# Shaping a nanobody against a cytochrome c domain

A tryptophan, just after two prolines in a loop, marks this site on a cytochrome c domain-containing protein from unclassified Alphaproteobacteria. All structures and binding outcomes here are computed, and none has been measured.

Target sequence: MRGAPRAQHPRTRVIPVLAICVALCAAARADDADLGREVYDDFCVTCHGRDMVNPGGVTFDLRKFPKDDFERFRNAVLDGKPPAMPPWRDKISDDDLKVLWAYVRGGG

Starting nanobody: DVQLVESGGGLVQPGGSLRLSCAASESIASLNQVAWYRQGPGEQRELVAVIFYNGNILYADSVKGRFTISRDNAKNMVYLLMSNLRPEDTAVYYCNRGLKEPWGQGTQVTVSS

The predicted pose of the binder on its target:
Amino acid sequence: MRGAPRAQHPRTRVIPVLAICVALCAAARADDADLGREVYDDFCVTCHGRDMVNPGGVTFDLRKFPKDDFERFRNAVLDGKPPAMPPWRDKISDDDLKVLWAYVRGGG
Amino acid sequence: DVQLVESGGGLVQPGGSLRLSCAASESIASLNQVAWYRQGPGEQRELVAVIFYNGNILYADSVKGRFTISRDNAKNMVYLLMSNLRPEDTAVYYCNRGLKEPWGQGTQVTVSS
């Protein structure tokens, strides 16, 4: 009679760890972008357009902003861009900036 | 919540001038921005001008040099002085805090020969 195979499980448990991490990251990013839309609608939408749809040539199209340059984004928002975009440093917190960035880099 | 009410529209000949008024129900000094938008027949609503909390101003290219936005915090008013008006400036004009519901009734500007 055949003996039992080894007790070893070669892939005991692949897995679900990676899937869980991906799901958590996706959920967190989606929640951040939803909060970021609220910040965008309070401070940015007038000039940059609903859902970042640029209203025609008067401002930078935020959909084209480099997606890997948070510090440039942060500095532009906090310090403003002459002549029109005012500094938002005293009105947008660092926490709000992070969720705003999630919204902007996500494309709306 | 602040209410914004537009007034001052009317019929004007090409080359003429009008001043639109935006009356706020509460202090405009506390608002981050106030903007004028317009919507012509069959068109989408478009930004005309914005004045920010610090006095910075942005104009749409189509009105730059002809329109002037200003603010009087003591009177809770924002104005749009429109000069050298053209038929394509014909629209309902709205003031708003930045594409926020609800919109006012707007004020009709008609530029016609």

Numbering runs sequentially along each chain, without an antibody numbering scheme. Mutations always belong to the binder. Each design is built on, and compared with, the best so far, called the reference.

## Design 1

Would one expect N56→L with K100→H to bind less well than the starting nanobody?

Result: Yes, weaker binding is predicted.

In CDR2, N56 hydrogen-bonds to the backbone of target A84, which leucine's side chain cannot do. In CDR3, K100 forms a salt bridge with target D42, a poor job for mostly neutral histidine. The variant has no reliable pose, and either loss could matter.

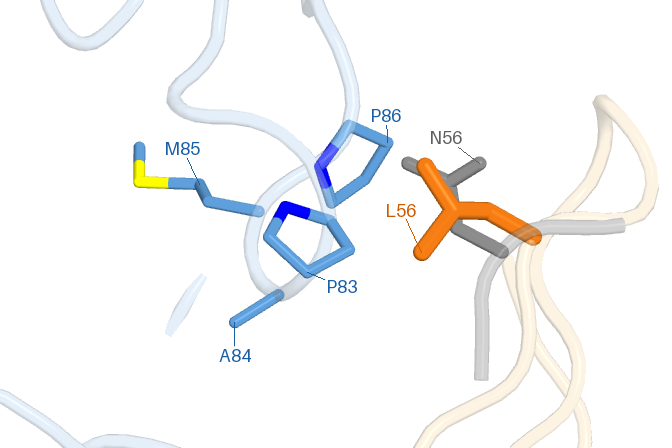
N56→L beside target P83, A84 and P86, with the old side chain gray, the new one orange and target residues blue. Each close-up shows one of several predicted models, with close polar atoms joined by dashes; the text goes by what most predictions agree on, which may be fewer bonds.

## Design 2

Following I57→L and L99→I, how does the binder compare with the reference?

Result: It is predicted to bind comparably, and the reference stays.

Both swaps preserve size and hydrophobicity. CDR2 position 57 still only grazes target A84. In CDR3, I99 keeps leucine's packing against target V45 and R50 and its backbone bond to R50, adding contact with G49.

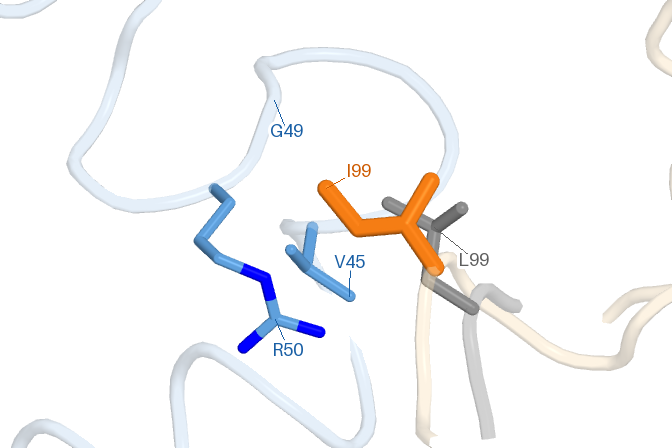
L99→I beside target V45, G49 and R50.

## Design 3

Do F52→H and K100→L make the binder less effective?

Result: No, it is predicted to be more effective and becomes the reference.

In CDR2, F52 lies against target C47, P86 and W88. Histidine keeps the P86 contact and hydrogen-bonds to the backbone of target A84, as N56 formerly did. L100 gives up the salt bridge and finds no steady partner. Binder N32, Q33 and Y37 gain bonds to the target backbone at D42, F43 and T46, respectively. This rearrangement may outweigh the losses, though neither mutation can be credited alone.

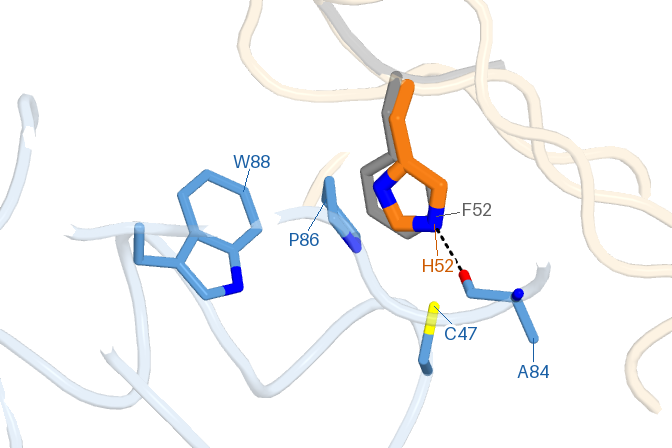
F52→H among target C47, A84, P86 and W88.

## Design 4

Determine whether predicted binding rises after N54→D.

Result: No, it falls, and the mutation is dropped.

Either residue at this CDR2 position merely brushes target P86 and P87. Nearby, binder N56 loses its backbone bond to target P83 and its packing on P86. The added charge may unsettle the loop.

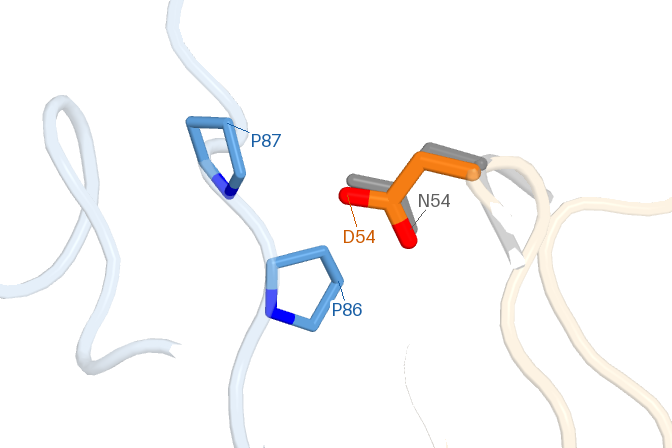
N54→D near target P86 and P87.

## Design 5

Is weaker binding predicted for H52→R with N56→E?

Result: Yes, far weaker binding is predicted.

H52 and N56 hydrogen-bond to the target backbone at A84 and P83, respectively, and both touch P86. Long, charged replacements may fit this proline-rich surface poorly, but no dependable pose emerges to show how.

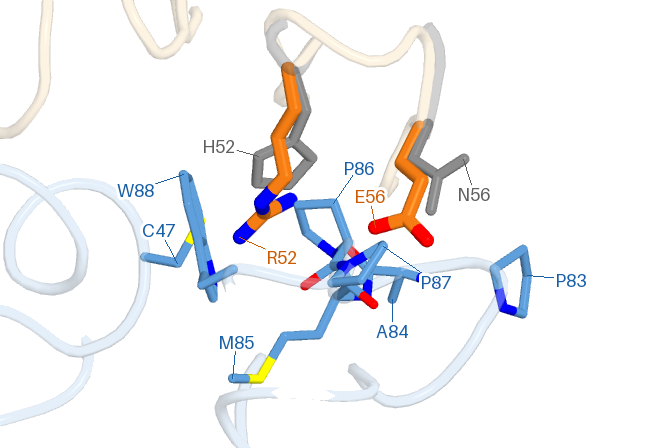
H52→R and N56→E, laid onto the earlier pose, beside target P83, A84, P86 and W88.

## Design 6

How does the binder fare after H52→I and Y53→L?

Result: It is predicted to bind far worse than the reference.

Y53, in CDR2, rests against target P86, W88 and K91 and hydrogen-bonds to the backbone of P87. The mutations remove two neighboring rings and their hydrogen-bonding groups, and the pose becomes uncertain.

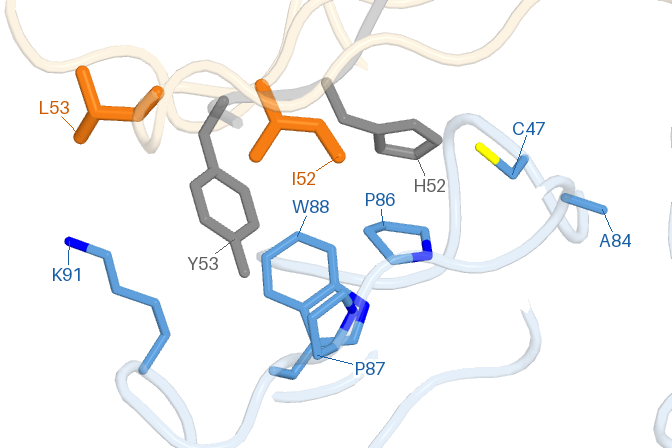
H52→I and Y53→L near target A84, P86, P87, W88 and K91.

## Design 7

Do Y53→I and I57→V render the binder less effective?

Result: Yes, much less effective, by prediction.

No convincing pose is found. Since I57 hardly reaches target P83 and A84, losing tyrosine's broad contact with the tryptophan loop is the likelier cause.

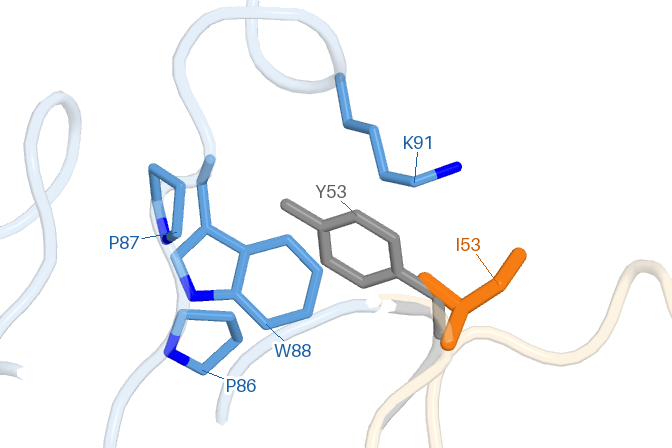
Y53→I, laid onto the earlier pose, beside target P86, P87, W88 and K91.

## Design 8

Determine whether modelled binding rises after G98→F.

Result: No, it falls, so glycine stays.

G98, in CDR3, bonds through its backbone to target T46. Phenylalanine instead presses against acidic target D41 and D42, unpromising partners for a nonpolar ring. Binder R97 takes over the T46 bond, but L99 loses its backbone bond to target R50, suggesting that the bulk shifts the loop.

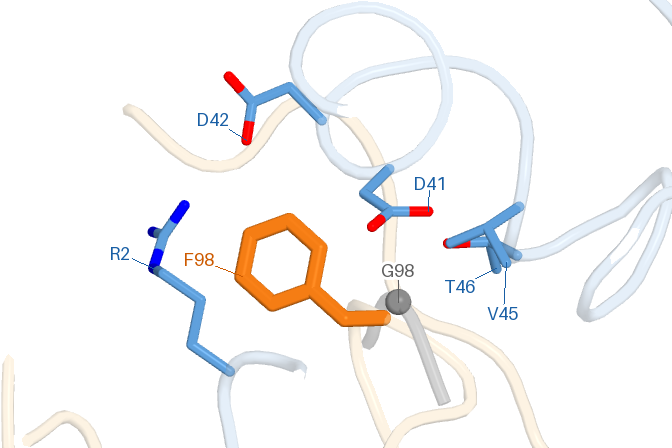
G98→F near target D41, D42, V45 and T46.

## Design 9

Would one expect H52→D with R97→K to bind less well?

Result: Yes, far weaker binding is expected.

R97→K conserves charge at a CDR3 position that scarcely touches target T46. H52→D replaces a ring against target P86 with a small acid, which is costly to bury. That is the stronger suspect, although the pose is too uncertain to tell.

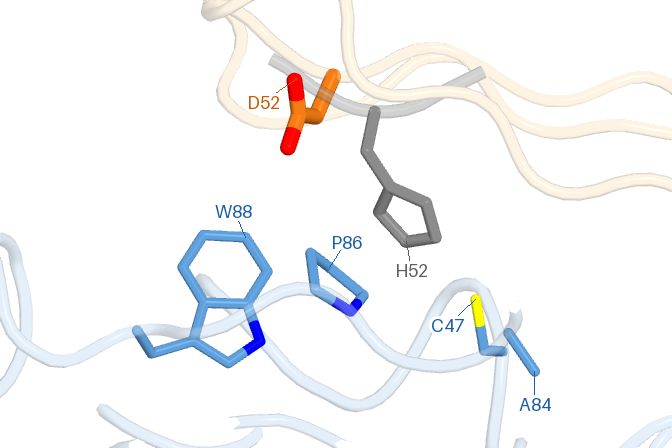
H52→D among target C47, A84, P86 and W88.

## Design 10

Following Y53→L alone, how does the binder compare with the reference?

Result: It is predicted to bind far worse.

This isolates one mutation from design 6, and it suffices to leave no reliable pose. Hydrophobicity alone seems inadequate: leucine has neither a flat ring for target P86 and W88 nor a hydroxyl for the backbone of P87.

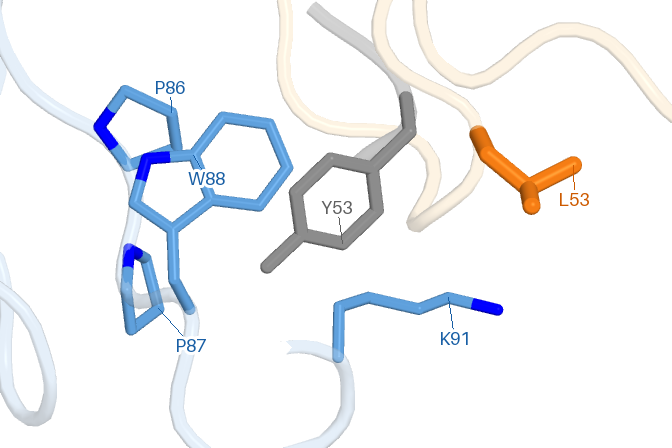
Y53→L beside target P86, P87, W88 and K91.

## Design 11

Do V50→A and L58→H make the binder less effective?

Result: Yes, it is predicted to be much less effective.

In CDR2, V50 contacts target C47 and L58 contacts target A84. Shrinking one and making the other polar plausibly erodes this nonpolar patch, though no trustworthy pose confirms it.

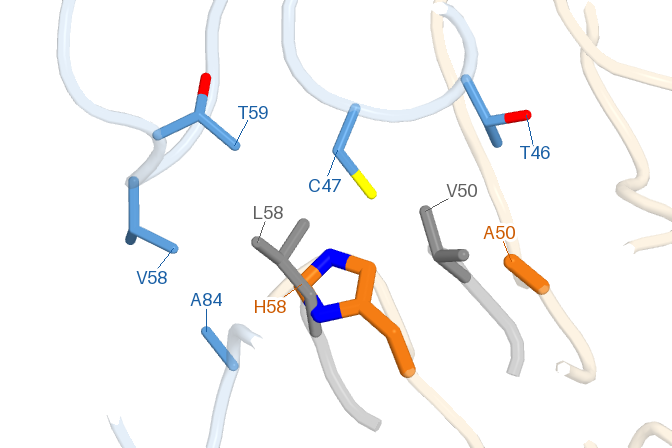
V50→A and L58→H near target T46, C47, V58 and A84.

## Design 12

Determine whether predicted binding rises after Q33→Y and V50→T.

Result: No, it falls sharply.

Q33, in CDR1, hydrogen-bonds to target T46 and the backbone of F43, an arrangement bulky tyrosine is unlikely to reproduce. Threonine brings a hydroxyl to valine's nonpolar contact with target C47. The pose is unresolved, and either change could be responsible.

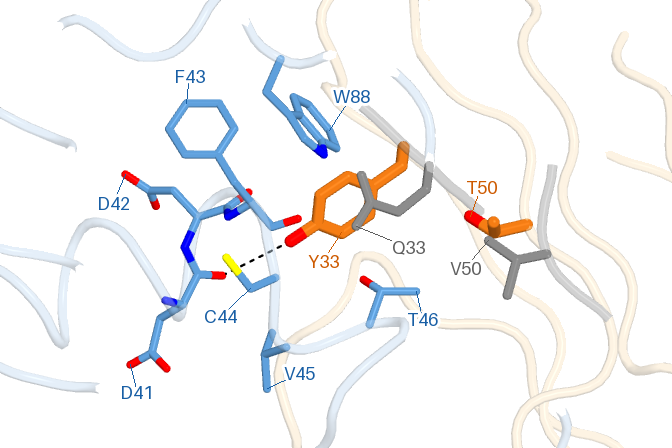
Q33→Y and V50→T near target F43, T46 and W88.

## Design 13

Is weaker binding predicted for I57→L with L99→Y?

Result: No, better binding is predicted, and this becomes the reference.

Position 57 remains peripheral. Y99 holds no steady contact, whereas leucine touched target V45, G49 and R50. Meanwhile, binder L100 settles against target V45, and Q33 against target W88. The benefit may be indirect, since the mutated residues' own contacts do not explain it.

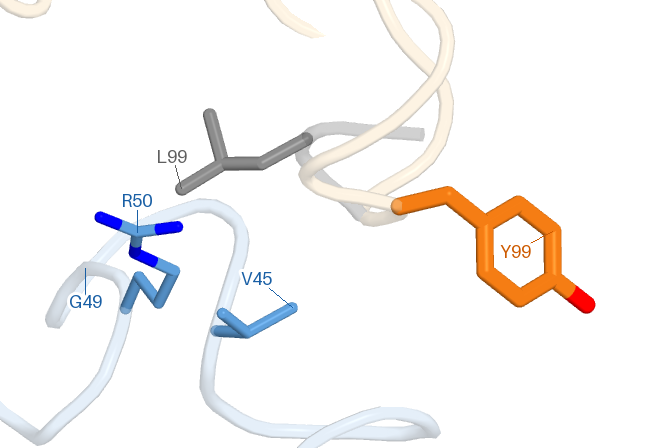
L99→Y near target V45, G49 and R50.

## Design 14

After H52→F and N56→S, how does the binder compare with the reference?

Result: It is predicted to bind better, and both mutations are kept.

The restored phenylalanine trades histidine's bond to target A84 for packing across C47, P86 and W88. S56 loses asparagine's bond to target P83 and only skims the surface. Broader nonpolar contact may repay both losses, but the mutations are not tested separately.

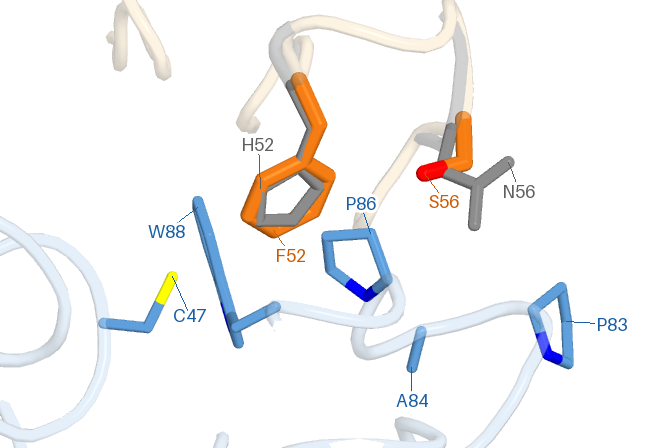
H52→F and N56→S among target C47, P83, A84, P86 and W88.

## Design 15

Do G98→P and Y99→E render the binder less effective?

Result: Yes, far less effective in the prediction.

In the current reference, Y99 lies against target V45, G49 and P55. Glutamate gives this up and sits near target D42, where like charges probably repel. P98 adds packing on target D42, V45 and T46 but stiffens the loop, and binder R97 loses its backbone bond to T46.

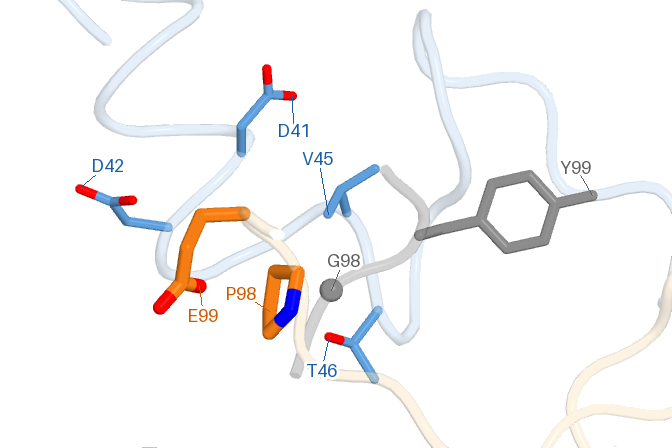
G98→P and Y99→E near target D41, D42, V45 and T46, with the old binder laid onto the new pose.

## Design 16

Determine whether computed binding rises after G98→S.

Result: Yes, it rises, giving a new reference.

Like glycine, serine makes only glancing contact around target V45 and T46. Binder L100 gains packing on target R50, while Q33 loses its bond to T46. A small side chain may steady CDR3 without the bulk of phenylalanine.

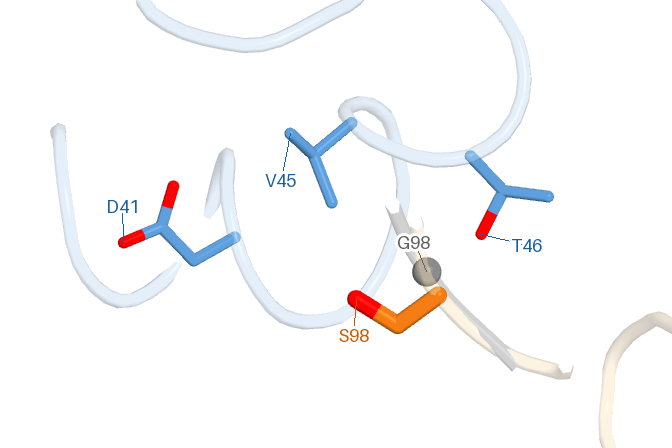
G98→S near target D41, V45 and T46.

## Design 17

Would one expect L58→Y with Y59→W to bind less well?

Result: Yes, far weaker binding is expected, and the reference stays.

In CDR2, Y58 keeps leucine's contact with target A84 and adds target V58, while W59 loses tyrosine's faint touch there. Binder N32, Q33 and Y37 lose packing on target K91, W88 and T46, respectively, so the larger rings may tilt the nanobody.

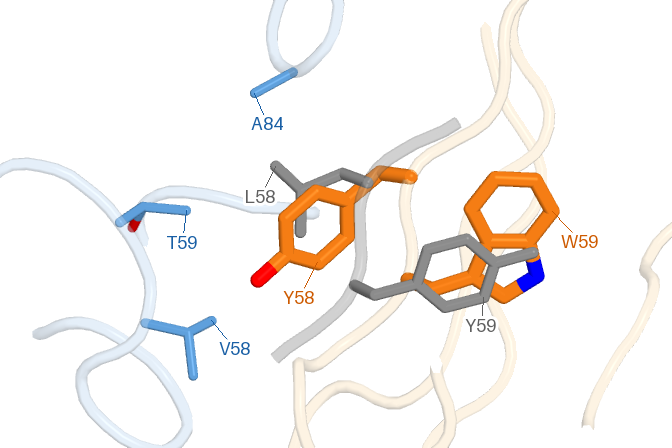
L58→Y and Y59→W near target V58, T59 and A84.

## What this target wants

Design 16 is the best overall, predicted to bind far better than the start through a confidently modelled interface. It carries N56→S, I57→L, G98→S, L99→Y and K100→L.

Final sequence: DVQLVESGGGLVQPGGSLRLSCAASESIASLNQVAWYRQGPGEQRELVAVIFYNGSLLYADSVKGRFTISRDNAKNMVYLLMSNLRPEDTAVYYCNRSYLEPWGQGTQVTVSS

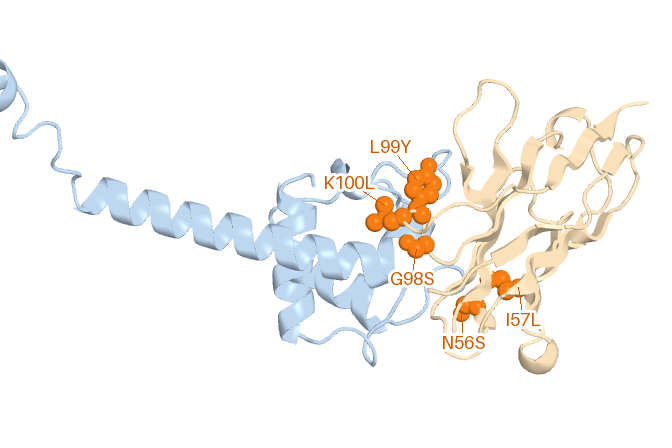
The final complex, with the target pale blue, the binder pale orange and side chains that differ from the start as orange spheres.

The predictions favor rings against the target's P86–W88 loop: tyrosine at binder position 53, and phenylalanine or histidine at 52. They favor retaining nonpolar V50 and L58 against target C47 and A84, and hydrogen-bonding N32, Q33 and Y37 against target K91, F43 and T46. In CDR3, they favor small serine at 98, with Y99 and L100 covering target V45 and R50. The starting salt bridge appears dispensable.

Single mutations argue against leucine at binder position 53, aspartate at 54 and phenylalanine at 98. Paired mutations caution, less conclusively, against charge at 52, an acid at 99 near target D42, and larger rings at 58 and 59.